The site on ribosome-binding factor A from Entomospira posed a problem of mixed chemistry. Its helices, strand and loops set carboxylates, which are costly to bury without polar partners, beside hydrocarbon surfaces that favor being shielded from water. The binder was an antibody Fv, numbered sequentially along each chain; its residues are marked VH or VL, and unmarked residues belong to the target. All structures and binding effects were computed, and none was measured.

Target sequence: MNTRRQQRLASTIEQTIMLAISQGEIKDPRVKSEIVITEIDLARDMSQVKVYVGSYLSKDELERAVEGLNSASGLMRSILGRVLQTKQTPRPIFIMDERLKEGFYLGKKIVQANRAAGITEEDVKKAQAEGFGQE

Starting Fv, the first parent: VH: EVQLVESGGGLVKPGGSLKLSCAASGFTFSNYAMSWVRQSPEKRLEWVATIYGSGSQTYYPDSVKGRFTISRDNAKNTLYLQMSSLRSDDTAIYYCTRASLGSRAFDYWGQGTILTVSS VL: DIVVTQSPKFMSTSAGDRVSITCKARQDILSFLNWYQQKPGQSPKLLIYRASNRYTGVPDRFTGSGSGTDFTLTISSVQSEDVADYFCQQGFLYPFTFGAGTKLELK

The predicted pose of the binder on its target:
């Protein structure tokens, strides 16, 4: 199976899982609809798919949601099986993505440098303010 | 402090190619999905590409699929956009953006770099 | 593709007024709707995430509401620094899509 096919399958898996969680198909009360996928890793042999999840929920709530998702892994695999047109349906494994918590809630930021390509800061600011002219 | 600094924009003829770069600092780059978003001369925003933190997965809209390639070098904290088969409607400000946790919003934006595709 | 339709395109108002901008998605996107503000000469910045949550540093006069397909950004008392373009964006499914924008001006 080539890498492009695996990437397309992973995309379908991700969107199917997002829909299932968001639409309340997983009845475990620990599973919250605010969960999003932040990383996905489909095994080359299609035996499993690691699904990293994040949320603005508290760490405790997210940990419980991950436990609920993994306890519903069989149901989730069944949902995937109805959508995927493959010989093997991968087993989803849900993992809390703790790496994305740092420095997260910032307001503004600044700083740019387009000087190397001859693009000036003023050129960008003019385009942002007016859009491009009719040249 | 999070900083995203784009470079590599310029003037290109139709059918040409150009590679944009975005230097990232102030956060653990490899932990975050990164995206490119462009703004047309009419000020319309269009999402252009996303790459996950590990580089394992990429996404594109149909308007650029097959012509644009997003990539990252986590050792250099740098995001790239390789563009080919450029058209006049690719003319825009290109922003480097970071994905937010839990909402798939773009919580940090660079100042942008301009691509102009013109005869 | 999940089209999001934003209205109005233009809004002219007086300082202190209450204004509302709407964003309508073609399909249910739950609460995965974000709002951005872009002041002249600046990059967009995140204003509201997940329909109703103010991003850090955003004044209390900005309020997001709605779920499903219908979303509203309300500014309870417009200030001069609120002159900007405002955009909504759905983050539910790829491809992520933006509204066409609303330009807010003061009289």
């Amino acid at each position: 199976m080539n890498t492009r096919r695996q990437q397309r399958l992973a995309s379908t898996i991700e969107q199917t899982i997002m829909l299932a969680i968001s639409q309340g198909e997983i009845k475990d009360p620990r599973v919250k609809s605010e969960i999003v996928i932040t990383e996905i890793d489909l095994a080359r042999d299609m035996s499993q798919v690691k699904v990293y999840v994040g949320s603005y929920l508290s760490k405790d709530e997210l940990e419980r949601a991950v436990e609920g998702l993994n306890s519903a892994s069989g149901l989730m695999r069944s949902i995937l099986g109805r959508v995927l047109q493959t010989k093997q349906t991968p087993r989803p494994i849900f993992i809390m993505d703790e790496r994305l918590k740092e420095g997260f809630y910032l307001g503004k930021k600044i700083v740019q440098a387009n000087r190397a390509a001859g693009i000036t800061e003023e050129d960008v600011k003019k385009a942002q303010a007016e859009g491009f002219g009719q040249e | 402090e999070v900083q995203l600094v784009e470079s590599g924009g310029g003037l290109v003829k139709p059918g040409g190619s150009l590679k944009l770069s975005c230097a990232a600092s102030g956060f653990t780059f490899s932990n975050y999905a990164m995206s490119w978003v462009r703004q047309s001369p009419e000020k319309r925003l269009e999402w252009v590409a996303t790459i996950y933190g590990s580089g394992s997965q990429t996404y594109y809209p149909d308007s650029v699929k097959g012509r644009f390639t997003i990539s990252r070098d986590n050792a250099k904290n740098t995001l790239y956009l390789q563009m080919s088969s450029l058209r006049s409607d690719d003319t825009a400000i290109y922003y480097c953006t970071r994905a937010s946790l839990g909402s798939r919003a773009f919580d940090y934006w660079g100042q942008g770099t301009i691509l102009t595709v013109s005869s | 593709d999940i089209v999001v339709t934003q209205s109005p395109k233009f809004m002219s108002t007086s300082a202190g007024d209450r204004v509302s901008i709407t964003c309508k998605a073609r399909q249910d996107i739950l609460s995965f709707l974000n709002w951005y503000q872009q002041k002249p000469g600046q990059s967009p910045k995140l204003l509201i995430y997940r329909a109703s949550n103010r991003y850090t540093g955003v004044p209390d006069r900005f309020t997001g509401s709605g779920s499903g397909t219908d979303f509203t950004l309300t500014i309870s008392s417009v200030q001069s620094e609120d002159v900007a373009d405002y955009f909504c964006q759905q983050g539910f499914l790829y491809p992520f899509t933006f509204g066409a924008g609303t330009k807010l001006e003061l009289k």

## Step 1: VH 104 and VL 55

Predicted affinity with phenylalanine in place of VH Arg104 and histidine in place of VL Tyr55 turned out far lower. VH Arg104 had formed a salt bridge with Glu14 and lain against Met18, whereas VL Tyr55 only grazed Gly107. The variant could not be placed reliably. A phenyl ring cannot pair with a carboxylate, making the arginine the likelier loss.

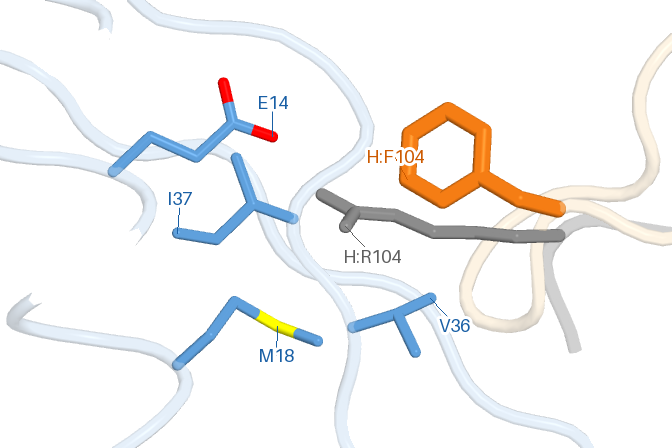
Phenylalanine (orange) in place of VH Arg104 (gray), overlaid on the parent's pose, with the target's Glu14 and Met18 (blue). Dashes in these pictures mark polar contacts in a single prediction; the text follows the consensus of the predictions, so the two can differ.

## Step 2: VH 52 and 101

Compared with the parent, the Fv carrying leucine in place of VH Tyr52 and methionine in place of VH Leu101 showed a large loss of predicted affinity. The tyrosine had hydrogen-bonded to Glu14 and covered Thr38, Glu39 and Ile40; VH Leu101 had touched Leu100 and bonded through its backbone to Tyr56. No dependable pose emerged. Losing both ring and hydroxyl probably outweighed exchanging similar nonpolar chains.

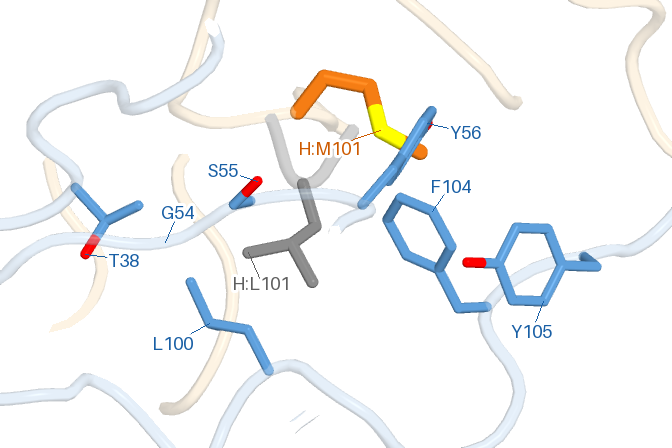
Methionine in place of VH Leu101, overlaid on the parent's pose, near Tyr56 and Leu100.

## Step 3: VH 107 and VL 92

Isoleucine in place of VH Asp107 and threonine in place of VL Phe92 were expected to make binding much weaker. The phenylalanine had rested on helical Leu19 and Ser22, while the aspartate had no consistent target contact. The variant's position was uncertain. Threonine may have covered too little of the helix, or the aspartate may have supported CDR-H3.

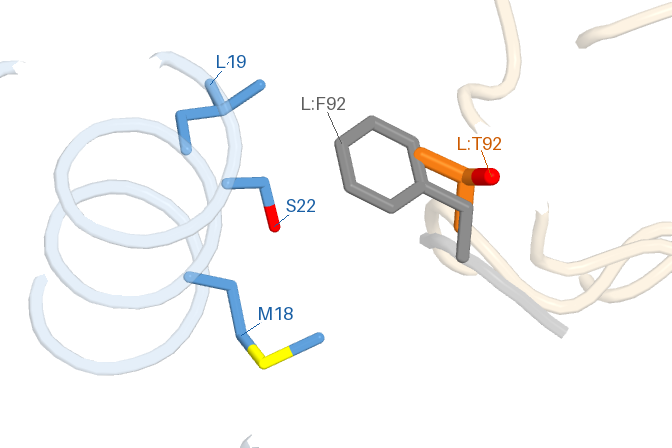
Threonine in place of VL Phe92, overlaid on the parent's pose, beside Met18, Leu19 and Ser22.

## Step 4: VH 59 and VL 30

With leucine in place of VH Tyr59 and proline in place of VL Leu30, modelled binding was weaker than the parent's. VH Leu59 still touched Ser11 but could not make the tyrosine's hydrogen bond to Glu14, and the proline scarcely reached Ser22, which its predecessor had covered. Nearby CDR-H2 bonds to Glu39 and Gln7 also disappeared, despite a new one from VH Thr58 to Gln7. Either mutation could have contributed.

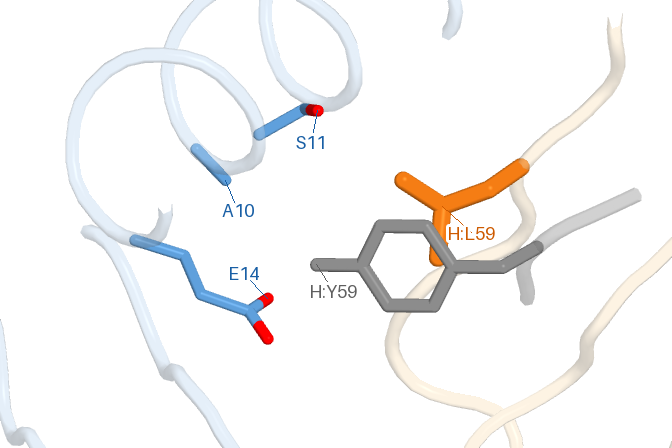
Leucine in place of VH Tyr59, beside Ser11 and Glu14.

## Step 5: VL 50 and 94

Given leucine in place of VL Arg50 and valine in place of VL Tyr94, predicted binding was greatly diminished. The arginine had lain against Glu34 and Tyr56, and the tyrosine had brushed Glu14 and Gln15. No convincing complex was obtained. A cation plausibly suited those acidic and aromatic neighbors better than leucine, though the mutations were not separated.

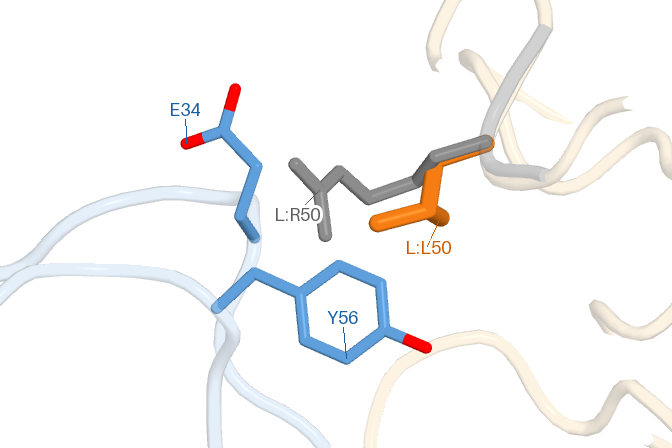
Leucine in place of VL Arg50, overlaid on the parent's pose, near Glu34 and Tyr56.

## Step 6: VH 53 and 106

With alanine in place of VH Gly53 and leucine in place of VH Phe106, the target was predicted to be engaged better than by the parent. Alanine kept the backbone hydrogen bond to Glu39, and neither residue at VH 106 touched the target consistently. The pose shifted, adding packing of VH Tyr59 on Glu14, VL Phe92 on Met18 and VL Leu93 on Leu19, while VH Arg104 left Met18. The benefit was probably indirect. This variant became the parent.

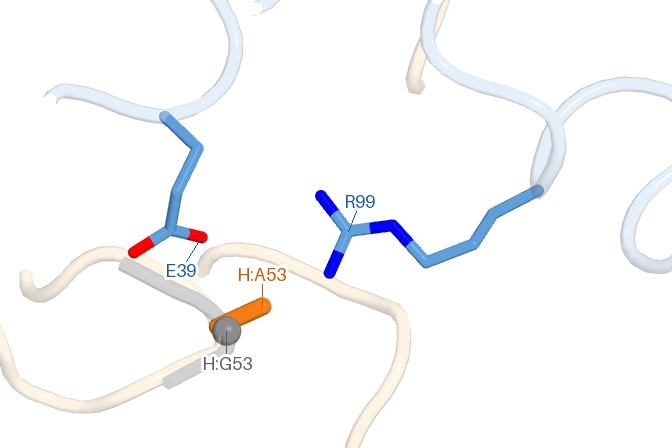
Alanine in place of VH Gly53, near Glu39 and Arg99.

## Step 7: VH 52 and 103

Computed affinity with histidine in place of VH Tyr52 and tryptophan in place of VH Ser103 proved far lower. Histidine retained only the Glu39 contact, giving up Glu14, Thr38 and Ile40, and the pose moved. Tryptophan, like serine, found no lasting partner. The smaller ring apparently could not span helix and strand, although the tryptophan's bulk may also have mattered.

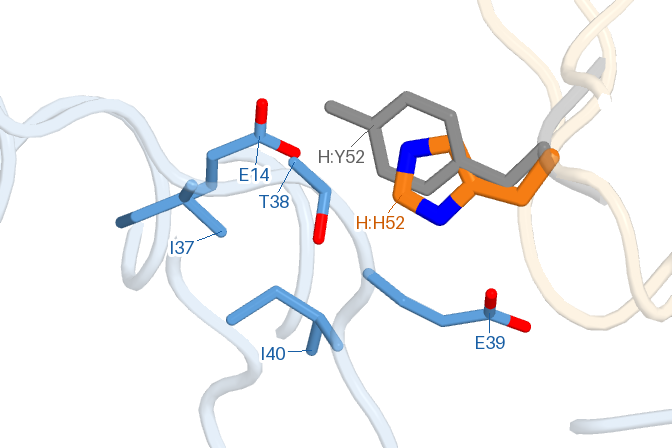
Histidine in place of VH Tyr52, with Glu14, Thr38, Glu39 and Ile40.

## Step 8: VH 57 and 103

Relative to the parent, lysine in place of VH Gln57 and glycine in place of VH Ser103 brought a large predicted loss of affinity. The glutamine had bonded to the Gln7 backbone and touched Ile40; the serine had no regular contact. The variant had no reliable pose. Lysine may have fitted poorly where a neutral amide had served, or glycine may have loosened CDR-H3.

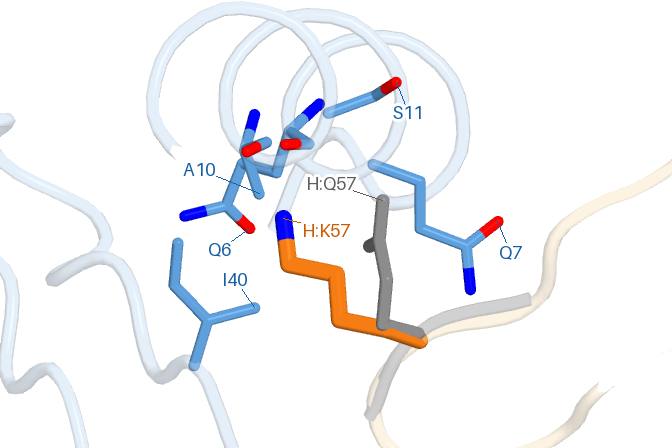
Lysine in place of VH Gln57, overlaid on the parent's pose, near Gln7 and Ile40.

## Step 9: VH 101 and 103

There was reason to expect stronger binding from methionine in place of VH Leu101 and threonine in place of VH Ser103. Methionine kept the leucine's contact with Arg99 but lost Leu100, and VH Ser56 lost a bond to the Ile40 backbone. Threonine, unlike serine, packed against Tyr56, perhaps through its added methyl group. Both mutations were carried forward.

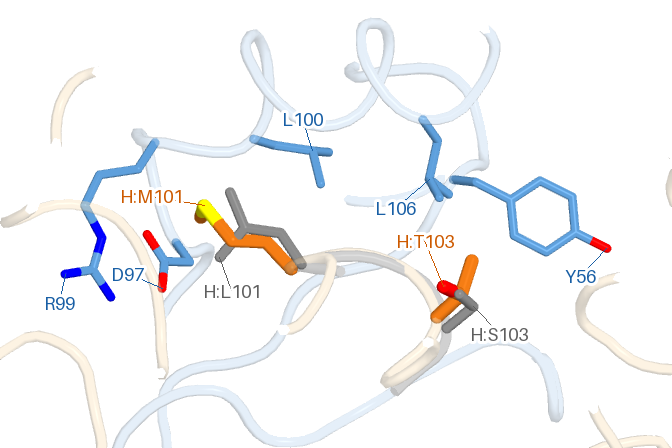
Methionine and threonine in place of VH Leu101 and Ser103, near Tyr56, Arg99 and Leu100.

## Step 10: VH 54 and 59

With asparagine in place of VH Ser54 and histidine in place of VH Tyr59, predicted binding was weaker than the parent's. Asparagine preserved the hydrogen bonds to Glu39 and added packing there, while histidine still touched Ser11 and bonded to Glu14. Apart from VH Gln57 no longer packing on Gln7, the contacts offered little explanation.

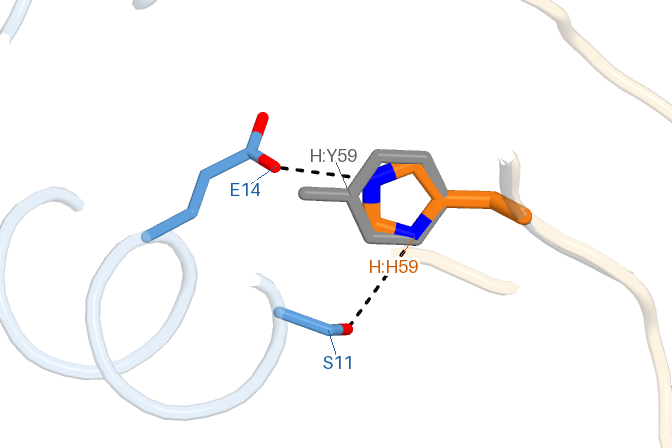
Histidine in place of VH Tyr59, with the parent overlaid on the new pose, beside Ser11 and Glu14.

## Step 11: VH 52 and 100

Given phenylalanine in place of VH Tyr52 and aspartate in place of VH Ser100, the model expected diminished binding. Phenylalanine held Thr38 and Glu39 but lost Glu14, and in the shifted pose VH Tyr59 also lost its bond to that glutamate. Neither residue at VH 100 made persistent contact. The missing hydroxyl seemed responsible, though the added negative charge could not be excluded.

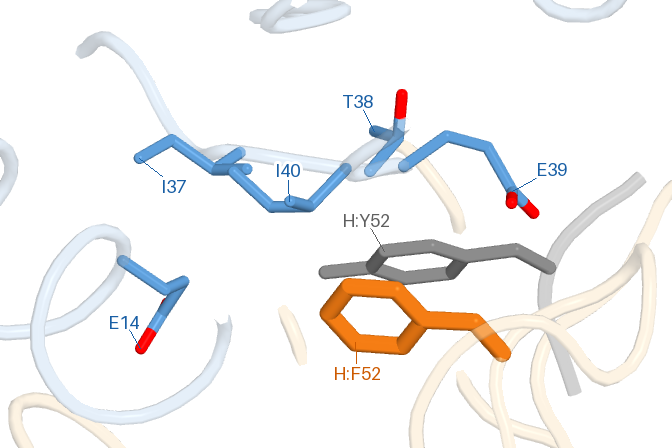
Phenylalanine in place of VH Tyr52, with Glu14, Thr38 and Glu39.

## Step 12: VH 101

With leucine in place of VH Met101, the modelled target was engaged about as well as by the parent. Leucine touched Thr38 and Leu100 instead of Arg99. Either nonpolar chain thus appeared adequate, pointing to VH Thr103 for the gain in step 9 and VH Leu52 for the loss in step 2. Methionine was retained.

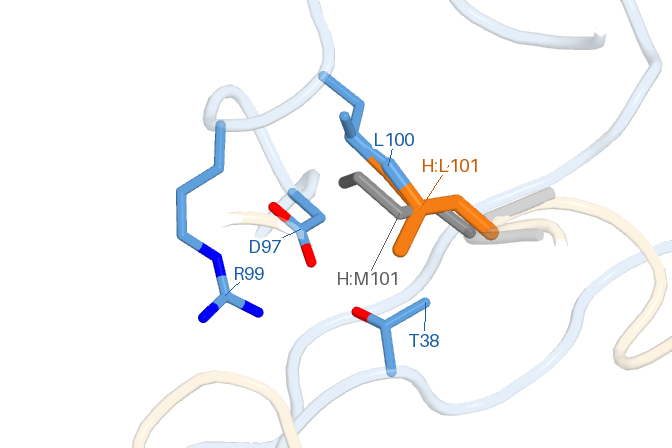
Leucine in place of VH Met101, near Thr38, Arg99 and Leu100.

## Step 13: VH 32 and VL 30

Predicted affinity with glutamine in place of VH Tyr32 and methionine in place of VL Leu30 came out essentially unchanged. Glutamine gave up a marginal contact with Tyr105, while methionine kept Ser22 and reached Ser33. These small exchanges suggested some tolerance at both positions, and neither mutation was adopted.

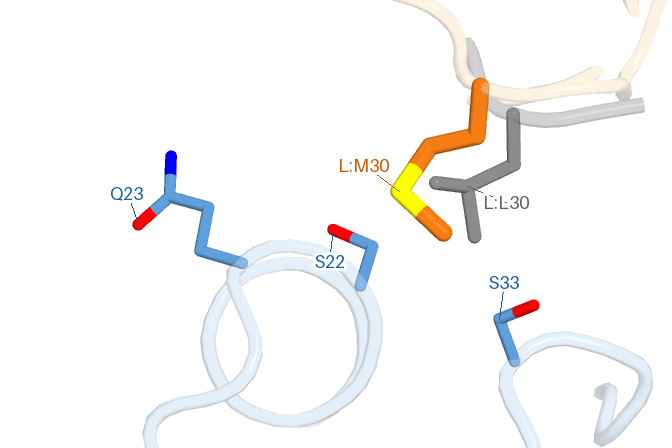
Methionine in place of VL Leu30, beside Ser22 and Ser33.

## Step 14: VH 32 and 52

Against the parent, the Fv with phenylalanine in place of VH Tyr32 and methionine in place of VH Tyr52 showed a loss of computed affinity. Phenylalanine gained packing on Glu102, to which VH Asn31 now bonded, but methionine kept only Thr38, losing Glu14 and Glu39 as the pose shifted. Like the other replacements of VH Tyr52, it presumably failed to link helix and strand.

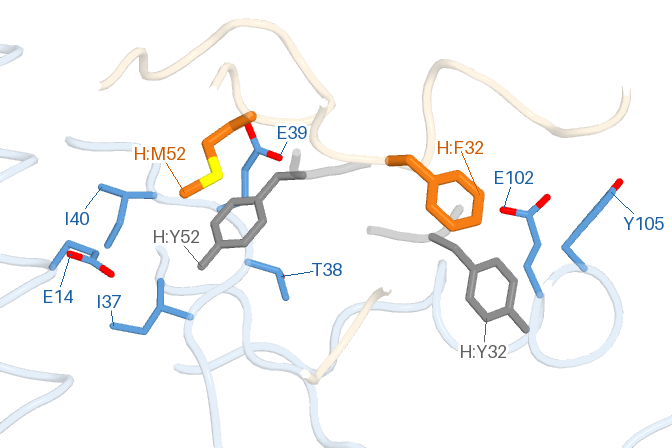
Methionine and phenylalanine in place of VH Tyr52 and Tyr32, with Glu14, Thr38, Glu39 and Glu102.

## Step 15: VH 56

Lysine in place of VH Ser56 was expected to make binding stronger. Serine had hydrogen-bonded to Glu39; lysine instead formed a salt bridge with Asp41 and bonded through its backbone to Asn2 and Gln7. The pose adjusted, returning VH Tyr52 to Ile40. The long cationic chain probably reached a carboxylate that serine could not, and it was kept.

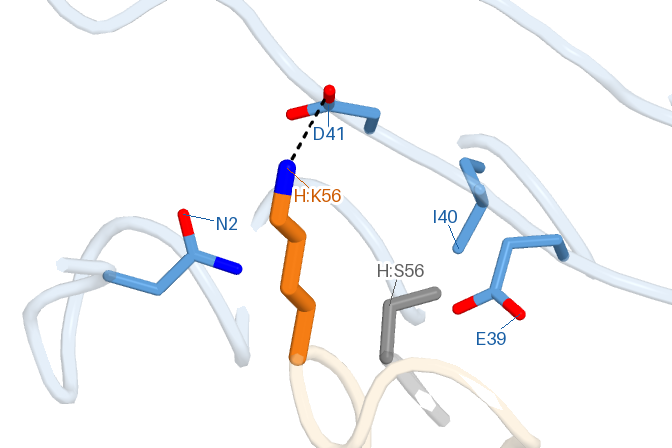
Lysine in place of VH Ser56, with Asn2, Glu39 and Asp41.

## What the predictions favored

The best design carried VH Ala53, Lys56, Met101, Thr103 and Leu106. It was predicted to bind far better than the starting Fv, with a confidently modelled interface.

Final sequence: VH: EVQLVESGGGLVKPGGSLKLSCAASGFTFSNYAMSWVRQSPEKRLEWVATIYASGKQTYYPDSVKGRFTISRDNAKNTLYLQMSSLRSDDTAIYYCTRASMGTRALDYWGQGTILTVSS VL: DIVVTQSPKFMSTSAGDRVSITCKARQDILSFLNWYQQKPGQSPKLLIYRASNRYTGVPDRFTGSGSGTDFTLTISSVQSEDVADYFCQQGFLYPFTFGAGTKLELK

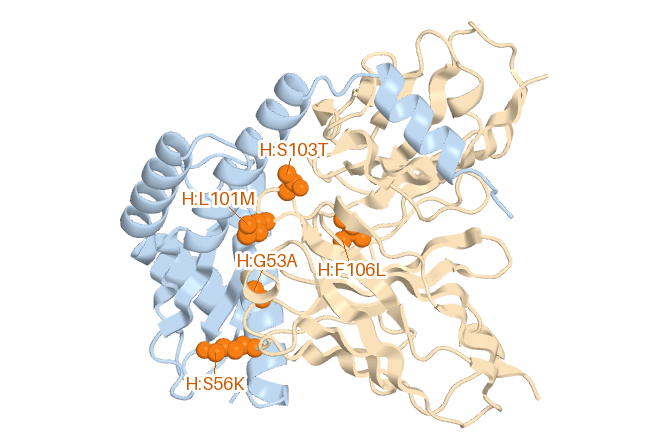
The final complex, with the target pale blue, the Fv pale orange and side chains differing from the start as orange spheres.

The predictions favored hydrogen-bond donors and cations facing the acidic helix and strand: VH Tyr52, Tyr59 and Arg104 around Glu14, the small VH Ala53 and Ser54 at Glu39, and VH Lys56 at Asp41, with neutral VH Gln57 against Gln7. Around this center, they favored VL Phe32, Phe92 and Leu93 over Met18 and Leu19, VL Arg50 and a modest threonine at VH 103 against Tyr56, and leucine or methionine at VH 101 and VL 30.

They argued most consistently against replacing VH Tyr52. Removing the charge at VH 104 or VL 50, shrinking VL Phe92, replacing VH Tyr59, and placing lysine at VH 57 or tryptophan or glycine at VH 103 also looked unfavorable, although each was seen only alongside another mutation.